# Mutating a minibinder against a DNA repair protein relative

The target is a methylated-DNA-[protein]-cysteine S-methyltransferase DNA binding domain-containing protein. Its binding site spans helices and loops that mix hydrophobic and charged side chains.

Target sequence: MYDIEPVFYQHVVKLIRSIPEGKVATYGQIAEYAGNPRAARQVSYILHSSSEKENLPWQRVINSKGRISMKRGRGYELQKTLLEDEGIVFDEEDGIDLKRFLWQPYSGSR

Starting minibinder, 86 residues: NRALVRALRRFARSLRIRSPNTRRALRVLRRKIREFARSSGNEAAIERLVGFATGLNFIVTGGKPLRLVWENGRLYLEYDDDFFDD

This is the structural model for those sequences.
Amino acid sequence: MYDIEPVFYQHVVKLIRSIPEGKVATYGQIAEYAGNPRAARQVSYILHSSSEKENLPWQRVINSKGRISMKRGRGYELQKTLLEDEGIVFDEEDGIDLKRFLWQPYSGSR
Amino acid sequence: NRALVRALRRFARSLRIRSPNTRRALRVLRRKIREFARSSGNEAAIERLVGFATGLNFIVTGGKPLRLVWENGRLYLEYDDDFFDD
């Protein structure tokens, strides 16, 4: 369902835009921070329908397993290339070490 | 093919800084893929280039489910709504 509340949309766009270069976030993380933890699919839709229009660093959003969710031959290559250019490292199973690369904007509120 | 990987990374970097001609960049990339594919039998390299360009088209069009296919000497767009892992 892509009938998205405008306030949620605005929050998602702002959050994605804030992900630092060299870090990643998950769809669920963005959904939660934007005010609806059950809306990860809406985050995915916003990301891919609006990234060009909103100038978003869409490559920085991955799934909760630490992997690119776009399939090979269908954008995986672009996303991986963009992330590697930012210094993200993929292991032998194409996973990203979330302990190292996950954006934690609220951890260490010190 | 390290040279090819480096070329893709430079191209991707130019896209990240929001080149004002993203659609033109896609047209150029499609032309270069055709040129490369006609002069090379390296199917793995062709598949990577086509996948890269498919991703670019997907983002530029706001998520239209079209993938690029290299087949019988032609590069064309085909409907495909299976972009993400389950």

All structures and binding effects here are computed predictions, not laboratory measurements.

## Trial 1: F52H+D80S

What does F52H+D80S do to the starting design?

Prediction: It is predicted to weaken binding greatly. Originally, binder Phe52 in helix 3 rests against target Glu77, Leu78 and Thr81, while binder loop residue Asp80 forms a salt bridge with target Arg74. The variant cannot be placed reliably. Polar histidine may suit that patch poorly, but neither mutation is isolated here.

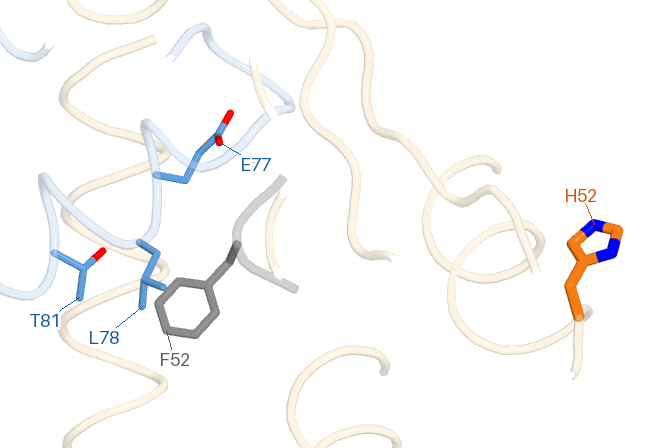
F52H overlaid on the earlier pose, with the old side chain gray, the new one orange, and target Glu77, Leu78 and Thr81 blue. In every panel, a dashed line is a polar contact in that particular model; a bond that most other predictions lack is treated as absent in the text.

## Trial 2: R13K+R18K+D80S

How does R13K+R18K+D80S compare?

Prediction: Predicted affinity is about unchanged, so the starting design stays. In binder helix 1, Lys13 loses arginine's salt bridge to target Asp85. Loop position 18 has no lasting contact either way. Binder Ser80 hydrogen-bonds to target Arg74, perhaps compensating for its lost salt bridge.

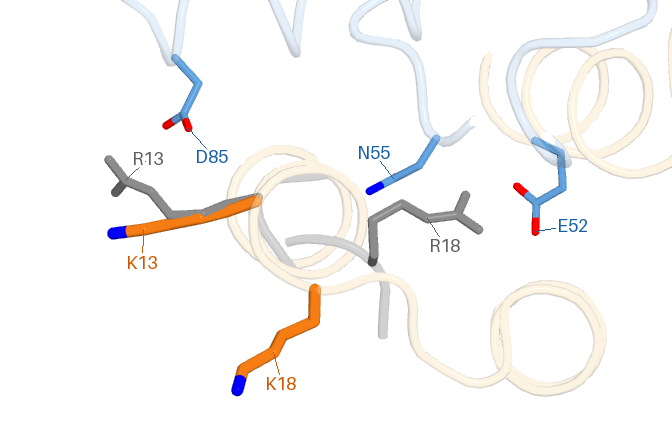
R18K and R13K with target Glu52, Asn55 and Asp85.

## Trial 3: G55L

What happens when G55L adds a side chain to helix 3?

Prediction: It is predicted to strengthen binding, giving the best design so far. Glycine only grazes target Gly75 and Leu78, whereas leucine packs against both and Trp58. The binder also shifts, and its Arg18 and Ser19 gain hydrogen bonds to target Glu52. Hydrophobic burial and the new pose may both contribute.

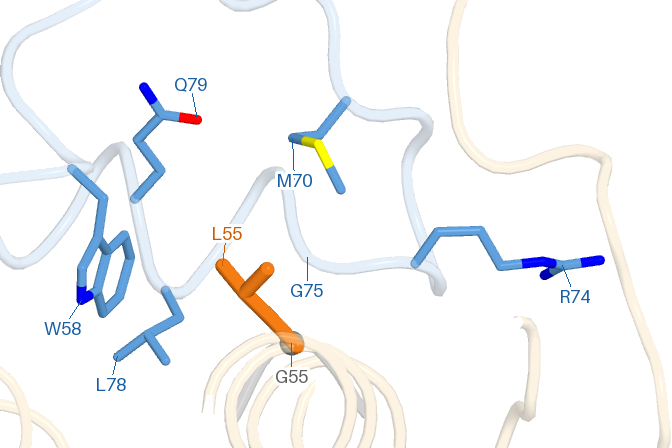
G55L among target Trp58, Met70, Gly75 and Leu78.

## Trial 4: A25I+F84E

How does the Leu55 design respond to A25I+F84E?

Prediction: Predicted affinity decreases sharply. In binder helix 2, Ile25 keeps alanine's contacts with target Trp58 and Leu82 and adds Leu78. Binder loop residue Phe84 lies against target His48, Ser69 and Met70, but glutamate merely brushes target Lys71. Losing that aromatic packing is a plausible cause, though isoleucine's bulk could also matter.

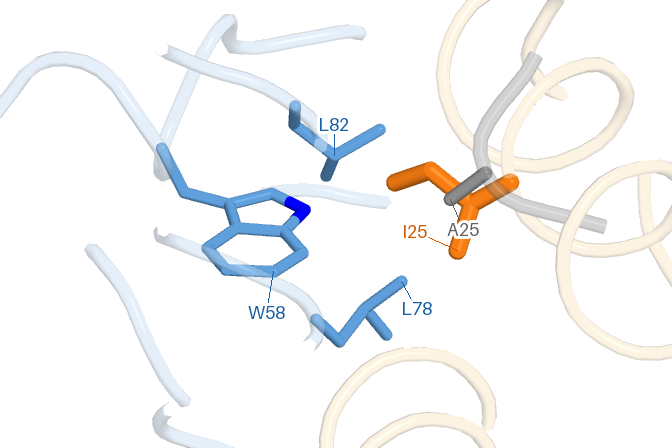
A25I beside target Trp58, Leu78 and Leu82.

## Trial 5: F58R

What comes of putting a charge in helix 3 with F58R?

Prediction: Predicted affinity stays about level, and the mutation is not kept. Binder Phe58 contacts target His48 and Met70, while arginine keeps only His48. Its long side chain may partly stand in for the ring, and binder Leu55 picks up the target's Met70.

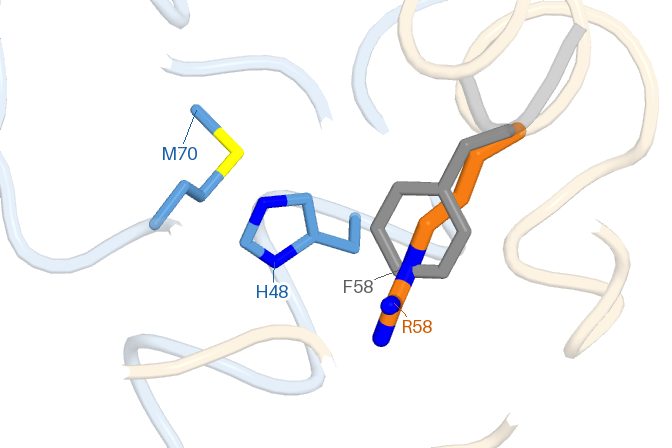
F58R with target His48 and Met70.

## Trial 6: I17K+R31D+G62L

What is the effect of I17K+R31D+G62L?

Prediction: The trio is predicted to destabilize the complex severely. Beforehand, all three make only glancing contact: binder loop residue Ile17 with target Glu52, helix 2's Arg31 with target Thr81 and Asp85, and loop residue Gly62 with target His48 and Ser49. No dependable pose emerges afterward. Aspartate might repel target Asp85, or leucine might crowd the interface.

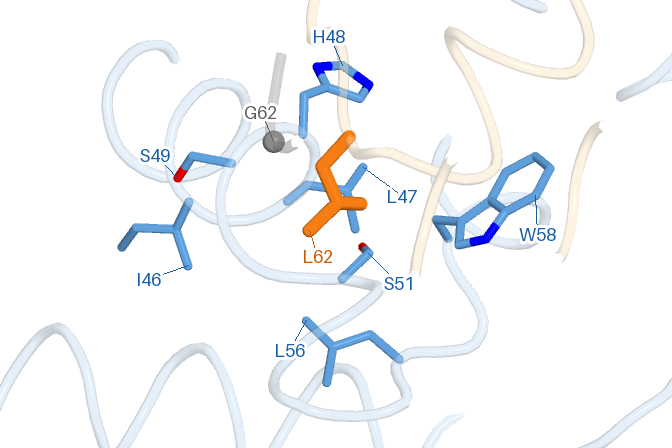
G62L overlaid on the earlier pose, near target His48, Ser49, Ser51 and Trp58.

## Trial 7: T22E

How does T22E in helix 2 fare?

Prediction: It is predicted to weaken binding substantially. Binder Thr22 hydrogen-bonds to target Glu52 and Trp58. The variant's placement is uncertain, but a longer, negative side chain beside the target's Glu52 would probably be repelled.

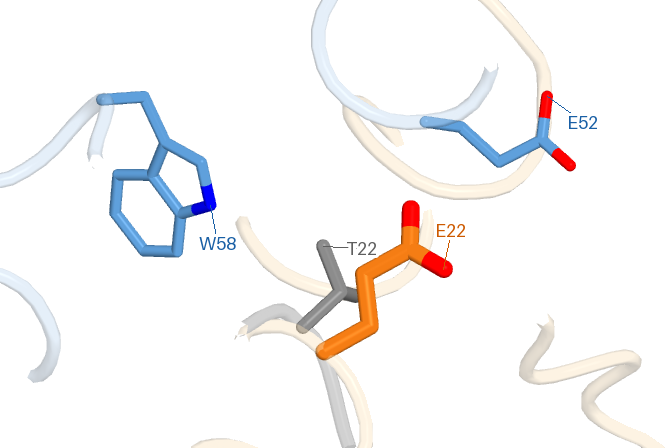
T22E with target Glu52 and Trp58.

## Trial 8: V28W+G51L

What do the larger side chains of V28W+G51L do?

Prediction: Predicted affinity decreases steeply. Binder Val28 in helix 2 sits against target Leu78 and Thr81, and binder Gly51 in helix 3 skims target Gly73, Arg74 and Gly75. The variant has no trustworthy pose, possibly because one or both positions lack room.

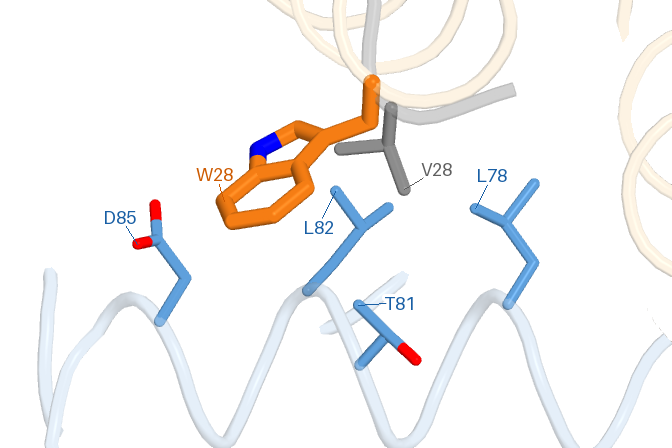
V28W with target Leu78, Thr81, Leu82 and Asp85.

## Trial 9: I17P

What follows when I17P puts proline in a loop?

Prediction: It is predicted to destabilize the complex greatly. Either residue only grazes target Glu52, but nearby links disappear: binder Asn21 to target Gln59, binder Thr22 to target Trp58, and binder Arg24 to target Glu21. Proline's constrained backbone may disturb the approach to helix 2.

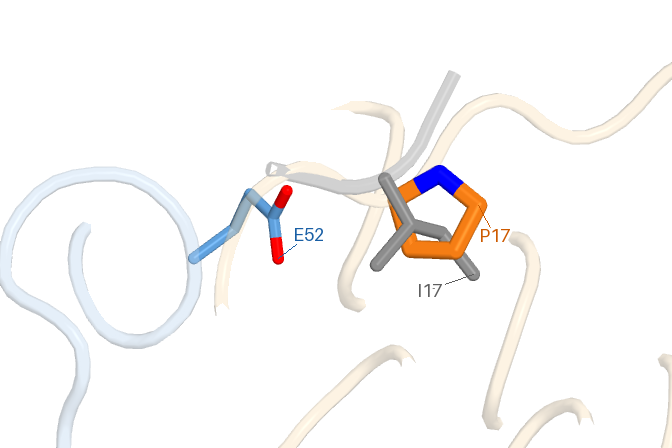
I17P near target Glu52.

## Trial 10: A25K+F52Y+I59F

Where does A25K+F52Y+I59F lead?

Prediction: It is predicted to weaken binding by a wide margin. Binder Lys25 gives up alanine's packing with target Trp58 and Leu82, a hydrophobic surface ill suited to charge. In helix 3, binder Tyr52 loses target Thr81, while Phe59 extends beyond isoleucine's partner, target Trp58, to His48, Ser51 and Met70. The binder shifts, and its Arg18 and Ser19 lose hydrogen bonds to target Glu52. No single mutation can be blamed.

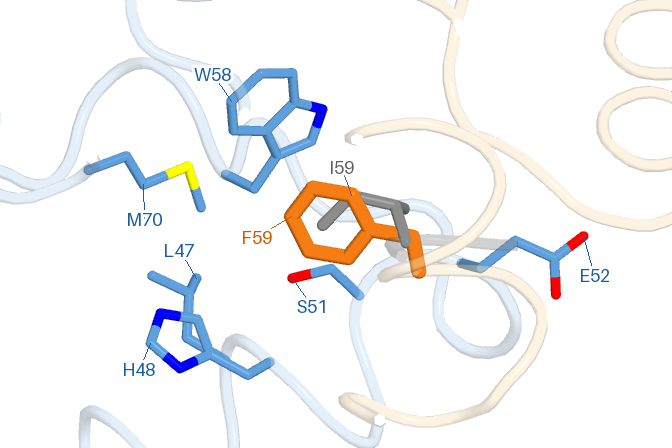
I59F among target His48, Ser51, Trp58 and Met70.

## Trial 11: G63Q

What does the loop mutation G63Q change?

Prediction: Predicted affinity decreases greatly. Binder Gly63 makes a backbone-to-backbone hydrogen bond with target His48, whereas glutamine holds no lasting contact. Binder Phe58 also leaves target Met70. Glycine may allow a backbone shape that glutamine struggles to adopt.

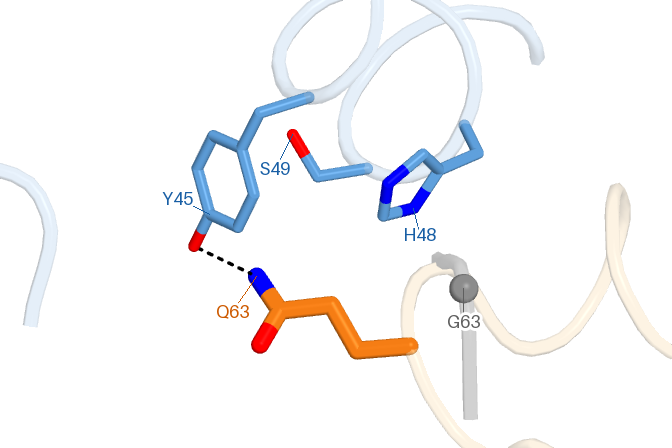
G63Q with target Tyr45, His48 and Ser49.

## Trial 12: D80S

How does D80S behave alone?

Prediction: It is predicted to destabilize the complex strongly. The salt bridge to target Arg74 vanishes without replacement, and binder Asp82 and Asp85 lose contacts with target Lys71. Serine is tolerated in trial 2, where it hydrogen-bonds, so its effect seems to depend on the pose or the surrounding sequence.

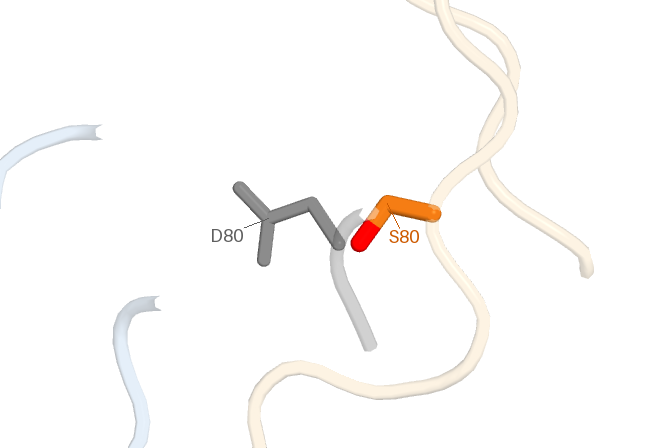
D80S, with the earlier binder overlaid on the new pose.

## Trial 13: F58T

What about a smaller side chain, with F58T?

Prediction: It is predicted to weaken binding. Like arginine, threonine keeps target His48 and loses Met70, so that loss alone cannot explain the result. Binder Pro20 also loses packing with target Asn55, as does binder Arg67 with target Arg74. A short, branched side chain may support the interface less well than a long one.

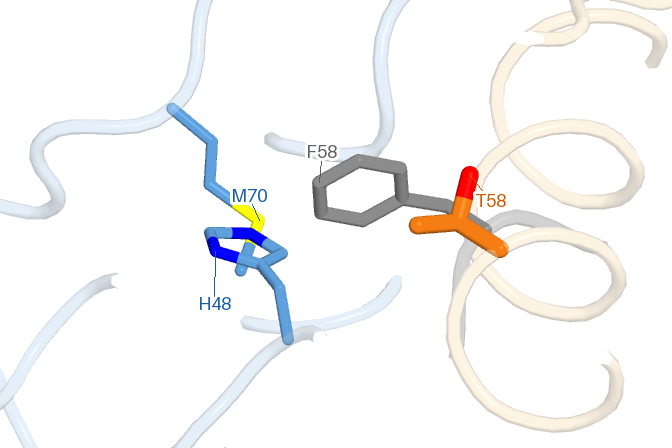
F58T beside target His48 and Met70.

## Trial 14: S40A+F52Y

What results from S40A+F52Y?

Prediction: The pair is predicted to stabilize the complex, and joins G55L in the best design so far. Binder Tyr52 retains ring packing against target Glu77 and Leu78 and hydrogen-bonds to Thr81. Binder Arg24 and Asp80 gain packing with target Leu82 and Arg74, respectively. Loop position 40 has no persistent target contact either way, so tyrosine is the likelier contributor, though it is never tested alone.

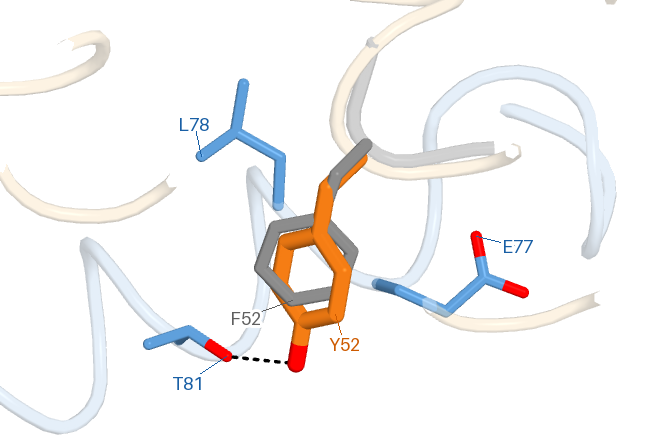
F52Y with target Glu77, Leu78 and Thr81.

## Trial 15: R24K+K32W+Y52F

How does R24K+K32W+Y52F affect this design?

Prediction: Predicted affinity decreases. In binder helix 2, Lys24 keeps the salt bridge to target Glu86 but loses arginine's packing against Leu82. Position 32 only brushes target Thr81, before and after. Binder Phe52, lacking a hydroxyl, loses the hydrogen bond to that threonine. Either loss could contribute.

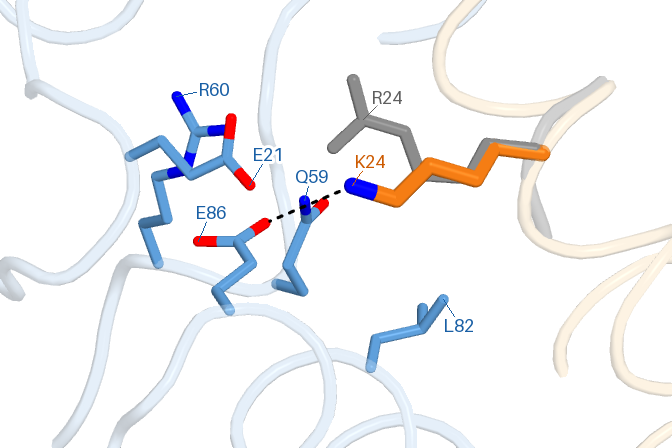
R24K with target Glu21, Arg60, Leu82 and Glu86.

## Trial 16: R48E+T54S+L55G

What happens with R48E+T54S+L55G, all in helix 3?

Prediction: Predicted affinity increases, and all three are kept. Yet each trades packing for faint contact: binder position 48 with target Glu77, position 54 with target Arg74, and position 55 with target Gly75 and Leu78, leaving Trp58 entirely. Elsewhere, binder Thr22 gains packing with target Glu52, and binder Asp82 regains a backbone hydrogen bond to target Arg74. The contacts do not clearly explain the gain, especially since Leu55 is favored on its own in trial 3.

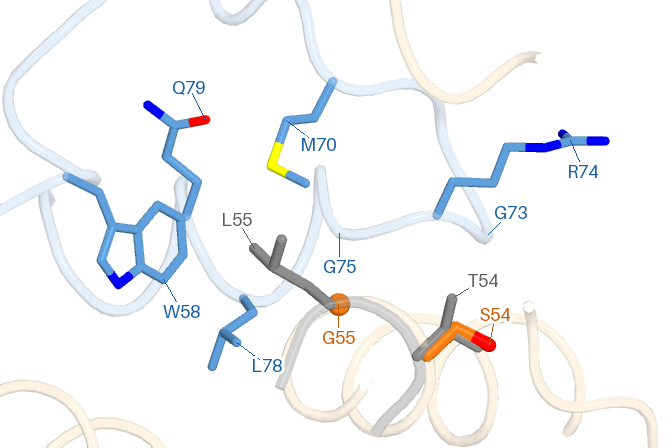
L55G and T54S near target Trp58, Gly73, Arg74, Gly75 and Leu78.

## The resulting design

The best design overall comes from trial 16. With position 55 back to glycine, it differs from the start by S40A+R48E+F52Y+T54S. Its predicted affinity is far higher, and its interface is modelled with confidence.

Final sequence: NRALVRALRRFARSLRIRSPNTRRALRVLRRKIREFARSAGNEAAIEELVGYASGLNFIVTGGKPLRLVWENGRLYLEYDDDFFDD

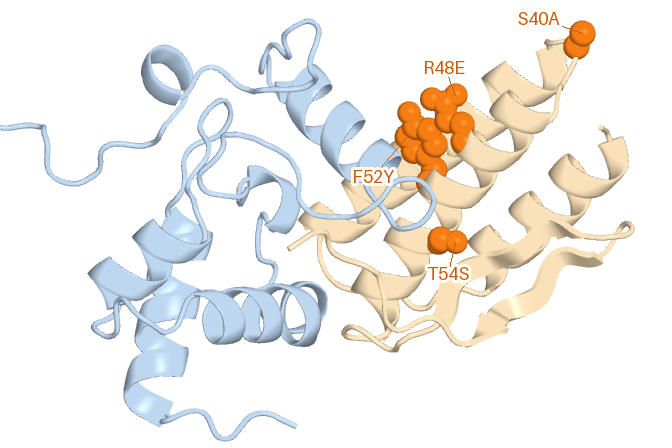
The whole complex, with the target pale blue, the binder pale orange and side chains that differ from the start as orange spheres.

## What this target wants from a binder

The predictions favor compact hydrophobic residues, binder Ala25 and Val28, against target Leu78 and Leu82, with binder Ile59 on target Trp58. They favor an aromatic ring at binder position 52, probably tyrosine where it can hydrogen-bond to target Thr81. Beside target His48, the preferred design keeps binder Phe84, and position 58 accepts phenylalanine or arginine better than threonine.

Around this core, the predictions favor polar anchors. Binder residues 18 to 22 hydrogen-bond to target Glu52, Asn55 and Gln59, and binder Arg24 and Arg31 meet the target's Glu21, Glu86 and Asp85. Binder Gly63 bonds to the backbone of target His48, while binder Asp80 and Asp82 pair with target Arg74 and Lys71.

The clearest binder changes to avoid are proline at 17, glutamate at 22, glutamine at 63 and, in the Leu55 design, serine at 80. Added bulk at 25, 28, 51 or 62 is suspect, though tested only in combinations. At position 55, the choice between leucine and glycine appears to depend on its neighbors.